User: The target is a YrhB domain-containing protein from Pseudomonadota.

Target sequence: MSIDQLQAEQKAREYINSIASFEGEYELVSSRIREESDGWYFSYQSAEFLWAGDFNKSLVGNWPIFVSLDGLCIGPRRPGMPFVNP

Starting minibinder: MNEELKRLKRLYDRASETFEEMMEEFIRQMESGGDESPKEIRELFEYMIEEAVKLLKLKKLIAEAEQ

Here is the predicted structure of the unmutated complex.
């Protein structure tokens, strides 16, 4: 059973919260949501960079979070490539 | 003083590795004759540019920290 985009967004938010370090909070970039036939891709960034606009706080290597149509596969996935478990 | 410089260098290494991965995939898609959708190729290029900007910013921060 497929979930909707709001449910997918919540799952992505839960995922980035689970990987957030003690150095700060992570937040989804609402302008970078991509819907595809296999699910959704959510870009994320540090909350401090998004709030303060200071590029010194920007995350690096932060591939978007993929959420499958059924909501069961969640994790970072490179655009244009199959889901790869690092 | 050493901890901030170490952190910046680790971030630079990660960003550089990520940029290389993006570039390798971009080249693969271009060599395959564009089998992927134009939207996917454009997204990948945008990620490459964003990561390159991060590399430039980190290079400046590292230089400042070494002074």
């Amino acid at each position: 059973m497929s979930i909707d985009q709001l449910q997918a967004e919540q799952k992505a938010r839960e995922y980035i919260n689970s990987i957030a370090s003690f150095e700060g909070e992570y937040e989804l970039v609402s302008s970078r949501i991509r819907e595809e036939s296999d699910g959704w891709y959510f870009s994320y960034q540090s909350a401090e960079f998004l709030w303060a606009g200071d590029f010194n706080k920007s995350l690096v290597g932060n591939w978007p979070i993929f959420v499958s149509l059924d909501g069961l596969c969640i994790g970072p996935r490179r655009p244009g490539m199959p889901f790869v478990n690092p | 003083m050493n901890e901030e410089l170490k952190r910046l260098k680790r971030l630079y290494d990660r960003a550089s590795e990520t940029f290389e991965e993006m570039m390798e995939e971009f080249i693969r898609q271009m060599e395959s004759g564009g089998d992927e959708s134009p939207k996917e190729i454009r997204e990948l290029f945008e990620y490459m540019i964003e990561e390159a900007v991060k590399l430039l910013k980190l290079k400046k921060l590292i230089a400042e920290a070494e002074q």

Every change in binding discussed here is a prediction, and the structures too are computed rather than measured.

Is the candidate with L11V, Y47R and E50W a gain or a loss for binding?

Reply: A predicted loss. Neither it nor the starting design settles convincingly on the target, so contacts cannot explain the drop. The start remains the baseline.

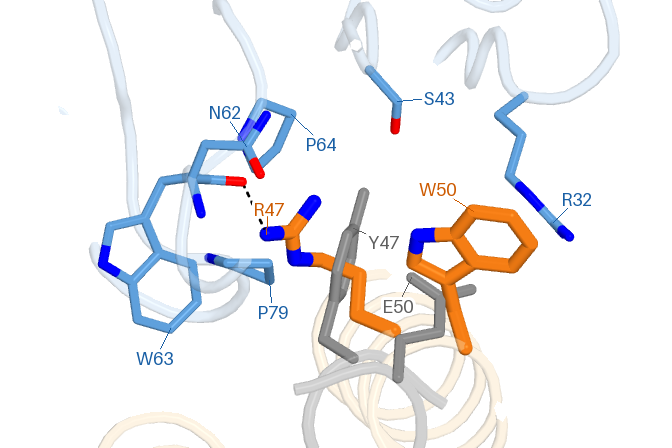
Binder swaps Y47R and E50W near target R32, W63 and P64, with old side chains gray, new ones orange and target residues blue. Here and below, any dashes link polar atoms that lie close in one sampled model; the discussion ignores those that don't recur across predictions.

User: Are L11R, E40S and Y47W neutral together?

Reply: No, they are predicted to help, and this becomes the baseline. A defined interface appears. On the binder's first helix, R11 hydrogen-bonds to the backbone of target F55 and S58 and lies against V60. On the second, W47 rests on target P64 and P79, while S40 finds no lasting partner. Arginine's hydrogen-bond donors and tryptophan's broad ring plausibly suit these surfaces, though neither swap is isolated.

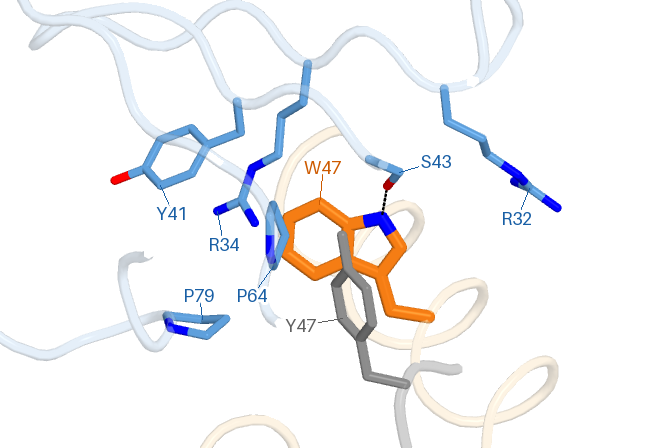
Y47W near target R34, P64 and P79.

User: Do R14H, E50K and E51L damage the interface?

Reply: Yes, predicted binding suffers badly, and no reliable pose remains. In the baseline, R14 lies on target V60 and G61, E50 forms a salt bridge with target R32, and E51 hydrogen-bonds to the target's G61 backbone. Lysine may repel R32, and leucine's side chain cannot hydrogen-bond.

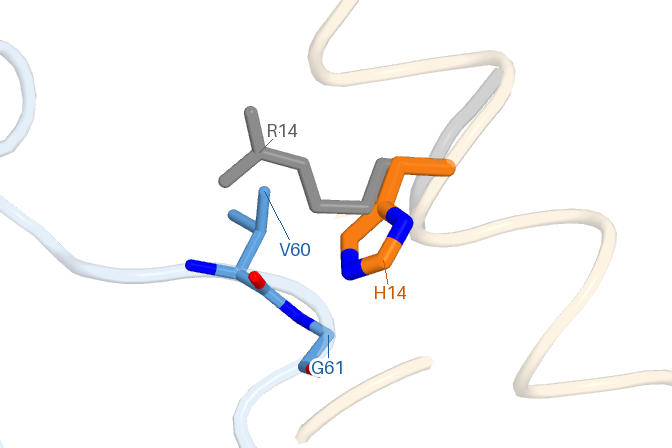
R14H near target V60 and G61, with the variant overlaid on the earlier design's pose.

User: Is R14K alone a gain or a loss?

Reply: A predicted gain, and the new baseline. Lysine covers target V60 and G61 as arginine does, and binder T18 gains a hydrogen bond to the G61 backbone. The smaller tip may let the helix settle better.

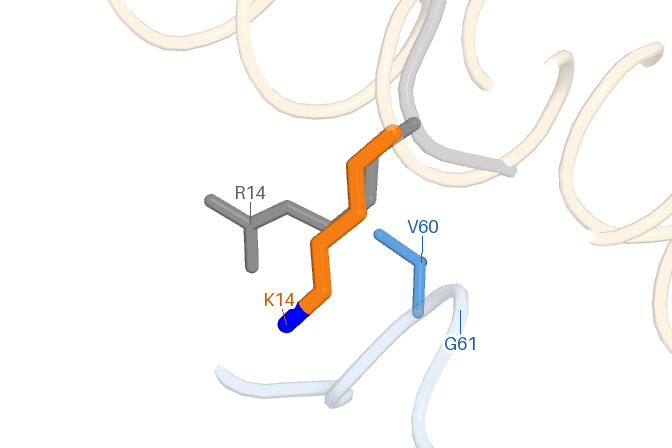
R14K beside target V60 and G61.

User: Are R11M, E50A and E51D neutral?

Reply: No, they are computed to be very harmful, leaving the placement uncertain. Methionine cannot replace R11's bonds to the target backbone, alanine cannot pair with target R32, and aspartate may fall short of target G61. Any of these could contribute.

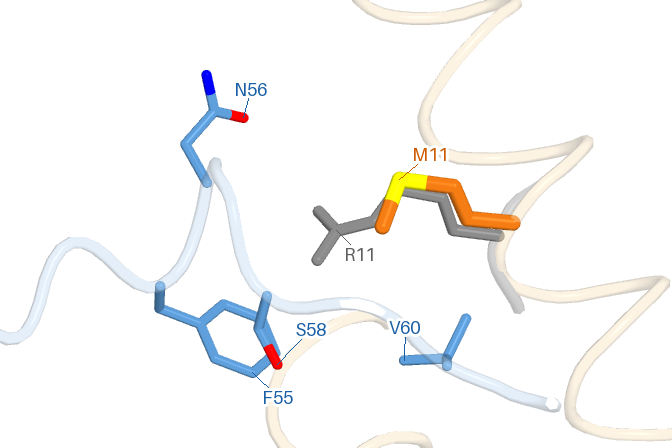
R11M near target F55, S58 and V60.

User: Do E4Y and K54A hurt binding?

Reply: No, predicted binding holds, and the baseline stays. Y4 grazes target N56, where E4 has no steady partner. A54 keeps target F55 but gives up lysine's contact with V60 and its bond to the L59 backbone. Binder R11 adds a hydrogen bond to target S58, perhaps compensating.

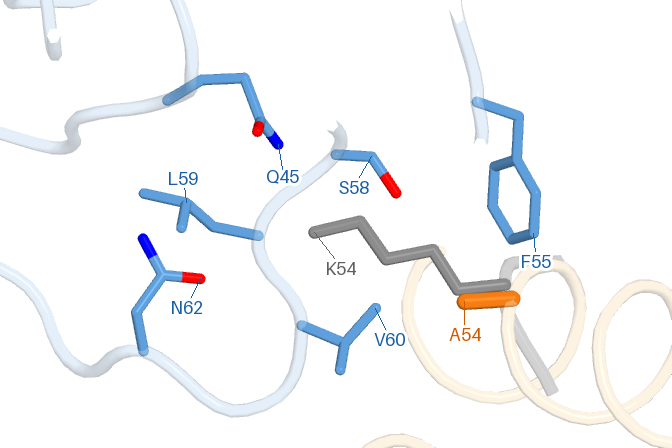
K54A near target F55, L59 and V60.

User: Are E25Q and S40H a gain or a loss?

Reply: A wash in the predictions, so neither is kept. Position 25 goes from resting on target P79 to brushing P79 and M81, and position 40 remains peripheral, near target R34. Binder T18 loses its bond to target G61 without an evident net cost.

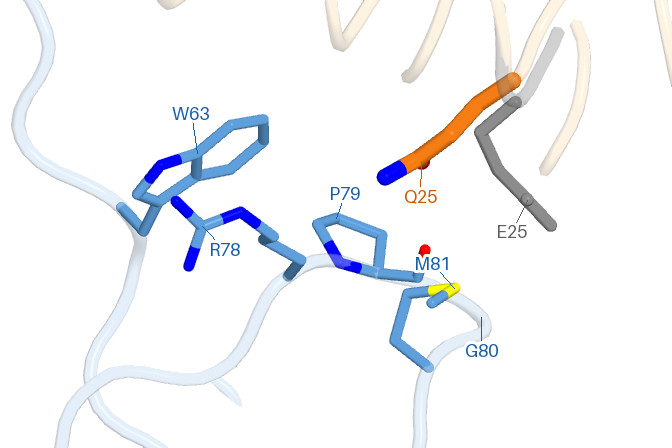
E25Q near target R78, P79 and M81.

User: Is combining R11H, E50D and K57S neutral?

Reply: No, predicted binding falls sharply, with no dependable pose. Each side chain gets shorter, which may leave R11's backbone partners, E50's partner R32 and K57's partner F55 out of reach on the target.

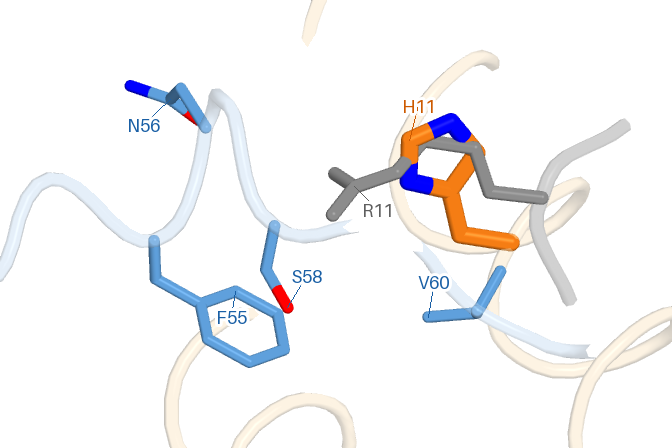
R11H near target F55, S58 and V60.

User: Does K14L damage the interface?

Reply: Yes, modelled binding weakens, so K14 stays. Leucine keeps target V60 but loses G61, and binder T18's bond to G61 disappears. A slender, flexible chain seems to fit here better than a branched one.

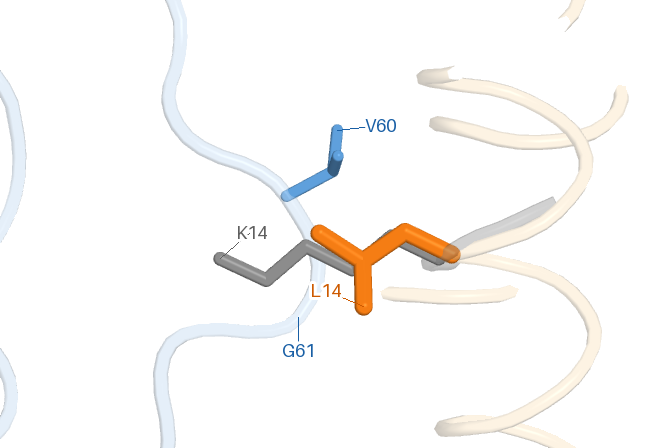
K14L beside target V60 and G61.

User: Are A15V and E21K a gain or a loss?

Reply: A large predicted loss, with no clear docking position. Binder A15 sits against target V60, where valine may crowd it. Binder E21 lies on target W63 and pairs with R78, which lysine could repel.

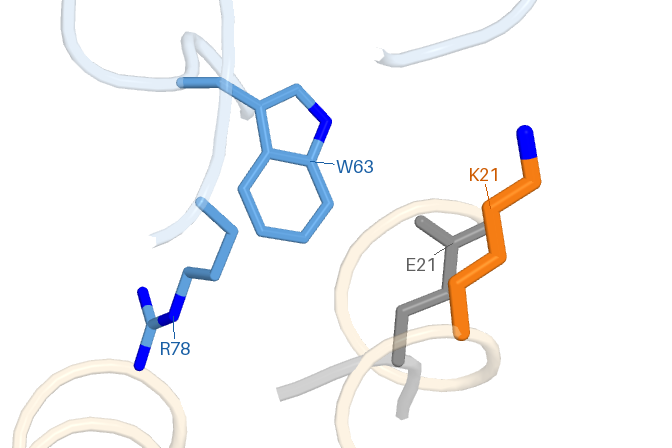
E21K near target W63 and R78.

User: Are E46M and K57T neutral?

Reply: No, they are predicted to be detrimental. M46 only skims target R32, giving up E46's salt bridge. T57 still meets target F55, but binder T18 loses its bond to target G61. The cost cannot be assigned to either swap.

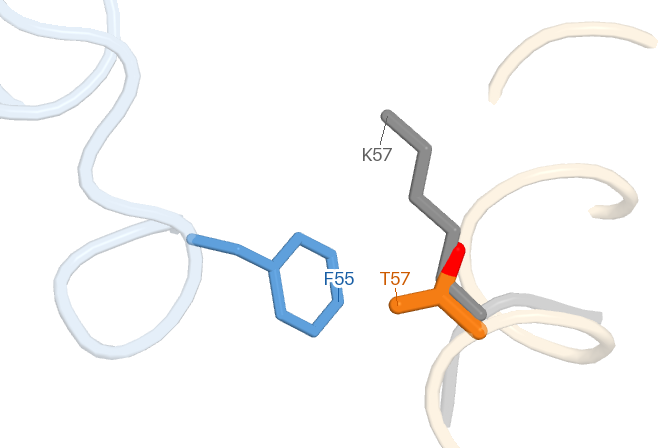
K57T beside target F55.

User: Does K39A harm binding?

Reply: No, binding is expected to hold, and the baseline is unchanged. Neither residue steadily touches the target, which probably explains the tolerance. Added packing between binder E21 and target R78 makes little difference.

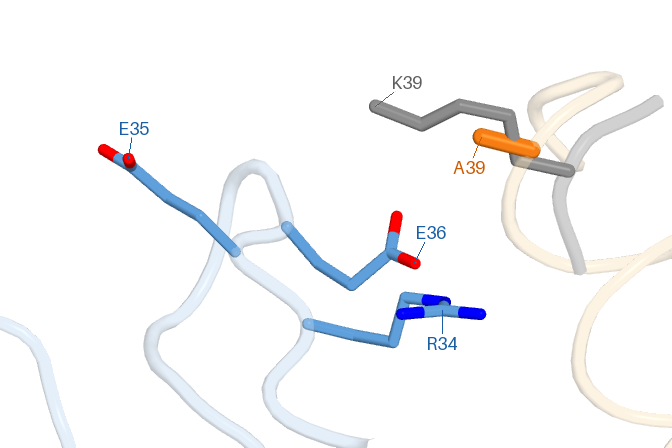
K39A with target R34, E35 and E36.

User: Are R7F and L44M a gain or a loss?

Reply: A heavy predicted loss. R7 hydrogen-bonds to target N56, including its backbone, whereas phenylalanine just brushes it. Position 44 leaves target P79 and only grazes R34. Binder S40 gains a bond to target E36, but the binder's own E36 also approaches that acid, probably unfavorably.

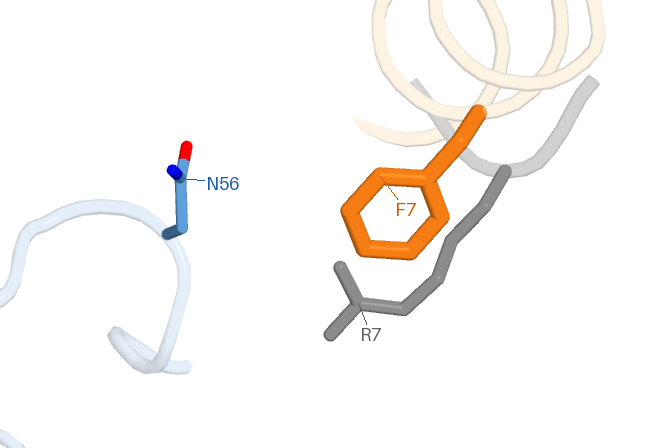
R7F beside target N56.

User: Are N2S, E21A and E46I neutral?

Reply: No, they improve predicted binding and become the baseline. A21 and I46 give up salt bridges to target R78 and R32 but pack against W63 and R32, respectively. Binder W47 gains a hydrogen bond to target S43, and position 2 stays out of contact. Those bridges appear dispensable here, although no swap can take sole credit.

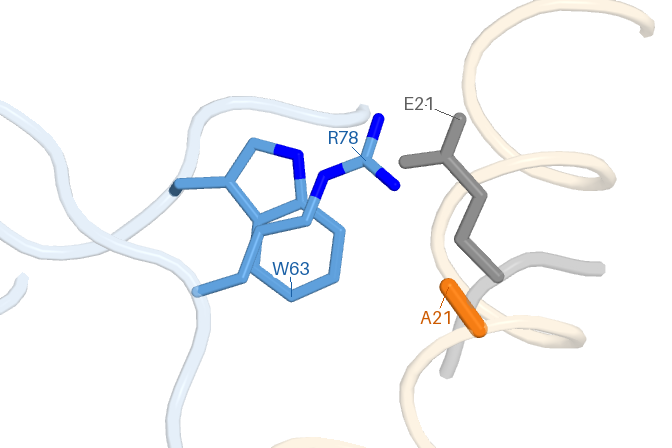
E21A near target W63 and R78.

User: Do E25D and K59S damage the interface?

Reply: No, predicted binding benefits, and both join the baseline. Position 25 trades packing on target P79 for a salt bridge with R78, which binder E24 now engages too. That may outweigh binder R28's like charge nearby and the loss of binder W47's bond to target S43. Position 59 has no stable contact before or after.

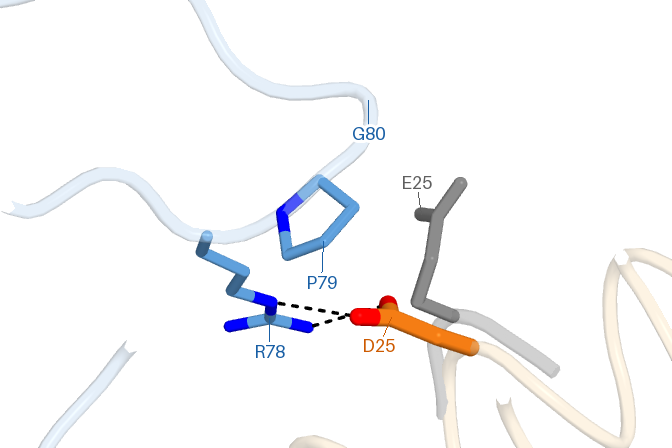
E25D near target R78 and P79.

User: Are D25Q, Q29L and K54A a gain or a loss?

Reply: A predicted loss. Q25 exchanges the bridge to target R78 for a bond to the P79 backbone, L29 drops a faint contact with target R34, and A54 again loses target V60 and L59. Gains elsewhere, including a bridge from binder R7 to target E23, fall short. K54A was tolerated alongside E4Y, so the missing charge at 25 is a plausible cause.

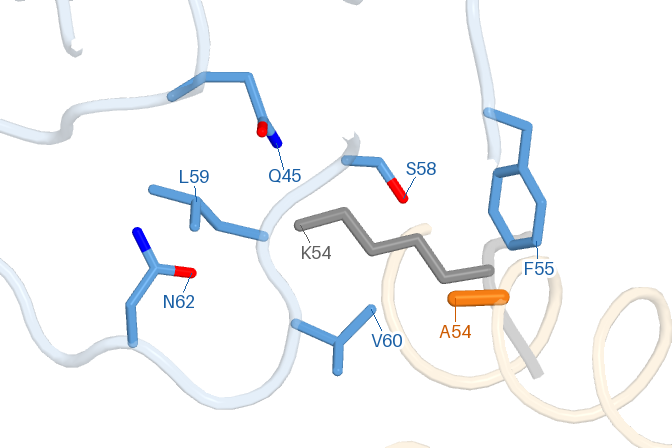
K54A near target F55, L59 and V60.

User: Is A15M neutral?

Reply: No, it is computed to be severely detrimental, and the pose becomes unreliable. Alanine's methyl group sits against target V60. Together with the earlier candidate containing A15V, this suggests there is little spare room.

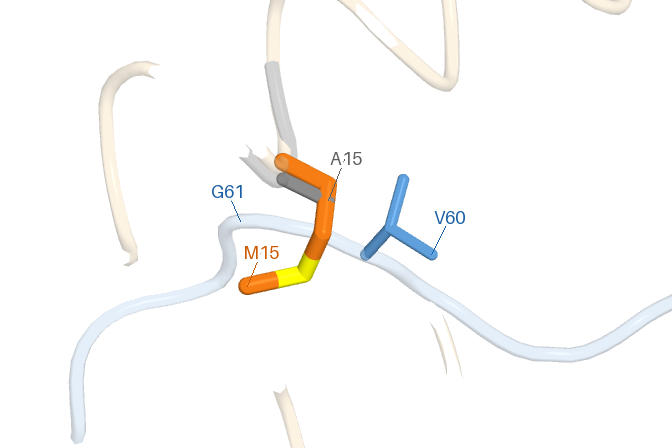
A15M near target V60 and G61.

User: Do A21E and D25Q hurt binding?

Reply: Yes, predicted binding suffers. E21 keeps its packing on target W63 and R78 and restores a bridge to R78. However, Q25 moves to target M81, and binder D25's and E24's bridges both vanish. R78 seems better served from positions 24 and 25.

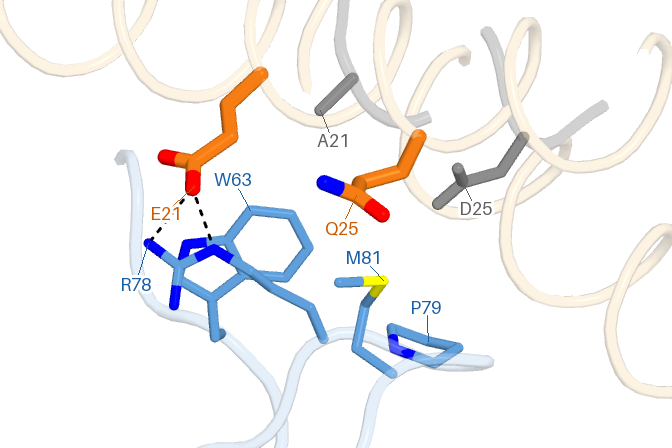
A21E and D25Q near target W63, R78 and M81.

User: Is T18I a gain or a loss?

Reply: A large predicted loss. Isoleucine still packs against target G61 and W63 but lacks a hydroxyl for the G61 backbone. Another candidate lost that bond at little cost, so the extra bulk may matter too.

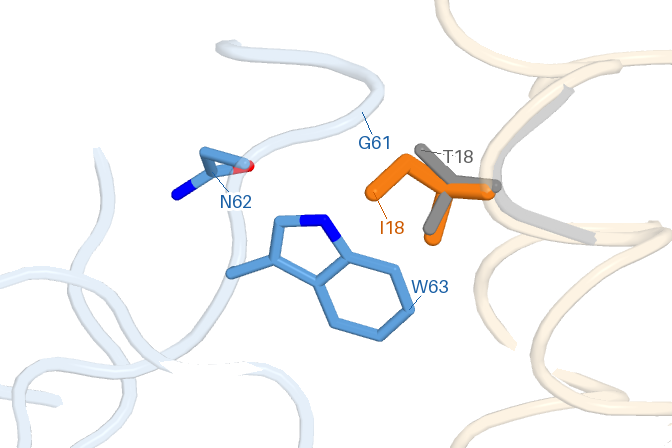
T18I near target G61 and W63.

User: Which design is best overall?

Reply: The baseline reached with E25D and K59S, which also carries N2S, L11R, R14K, E21A, E40S, E46I and Y47W. It is predicted to bind far better than the start, with a well-defined interface.

Final sequence: MSEELKRLKRRYDKASETFEAMMEDFIRQMESGGDESPKSIRELFIWMIEEAVKLLKLSKLIAEAEQ

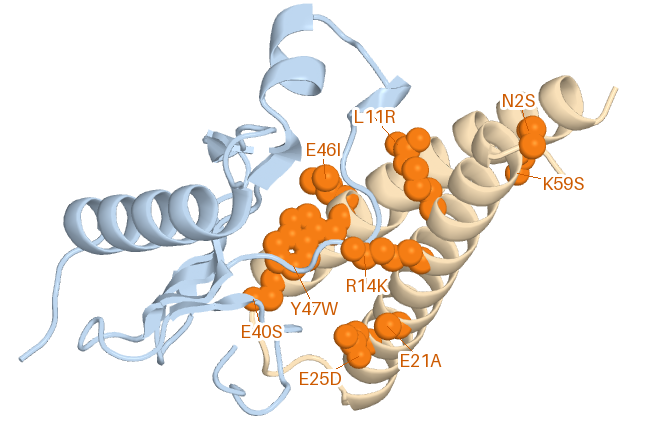
The final complex, with the target pale blue, the binder pale orange and side chains that differ from the start as orange spheres.

User: What does this target want from a binder?

Reply: The predictions favor a close fit along target F55 to P64, with hydrogen bonds to its exposed backbone. On the binder's first helix, that means arginines at 7 and 11, a flexible lysine at 14, a small alanine at 15 and threonine at 18. Binder A21 and M22 cover target W63, while acids at 24 and 25 meet target R78.

On the second helix, the favored design sets W47 against target R34, P64 and P79, pairs E50 with target R32 and bonds E51 to target G61. Binder K54, K57, L58 and L61 surround target F55.

The predictions argue against bulk at 15 and against branched hydrophobic replacements at 14 and 18. Replacing R7, R11, E50 or E51, putting lysine at 21 or neutralizing D25 also looks risky, though that evidence comes only from combined swaps.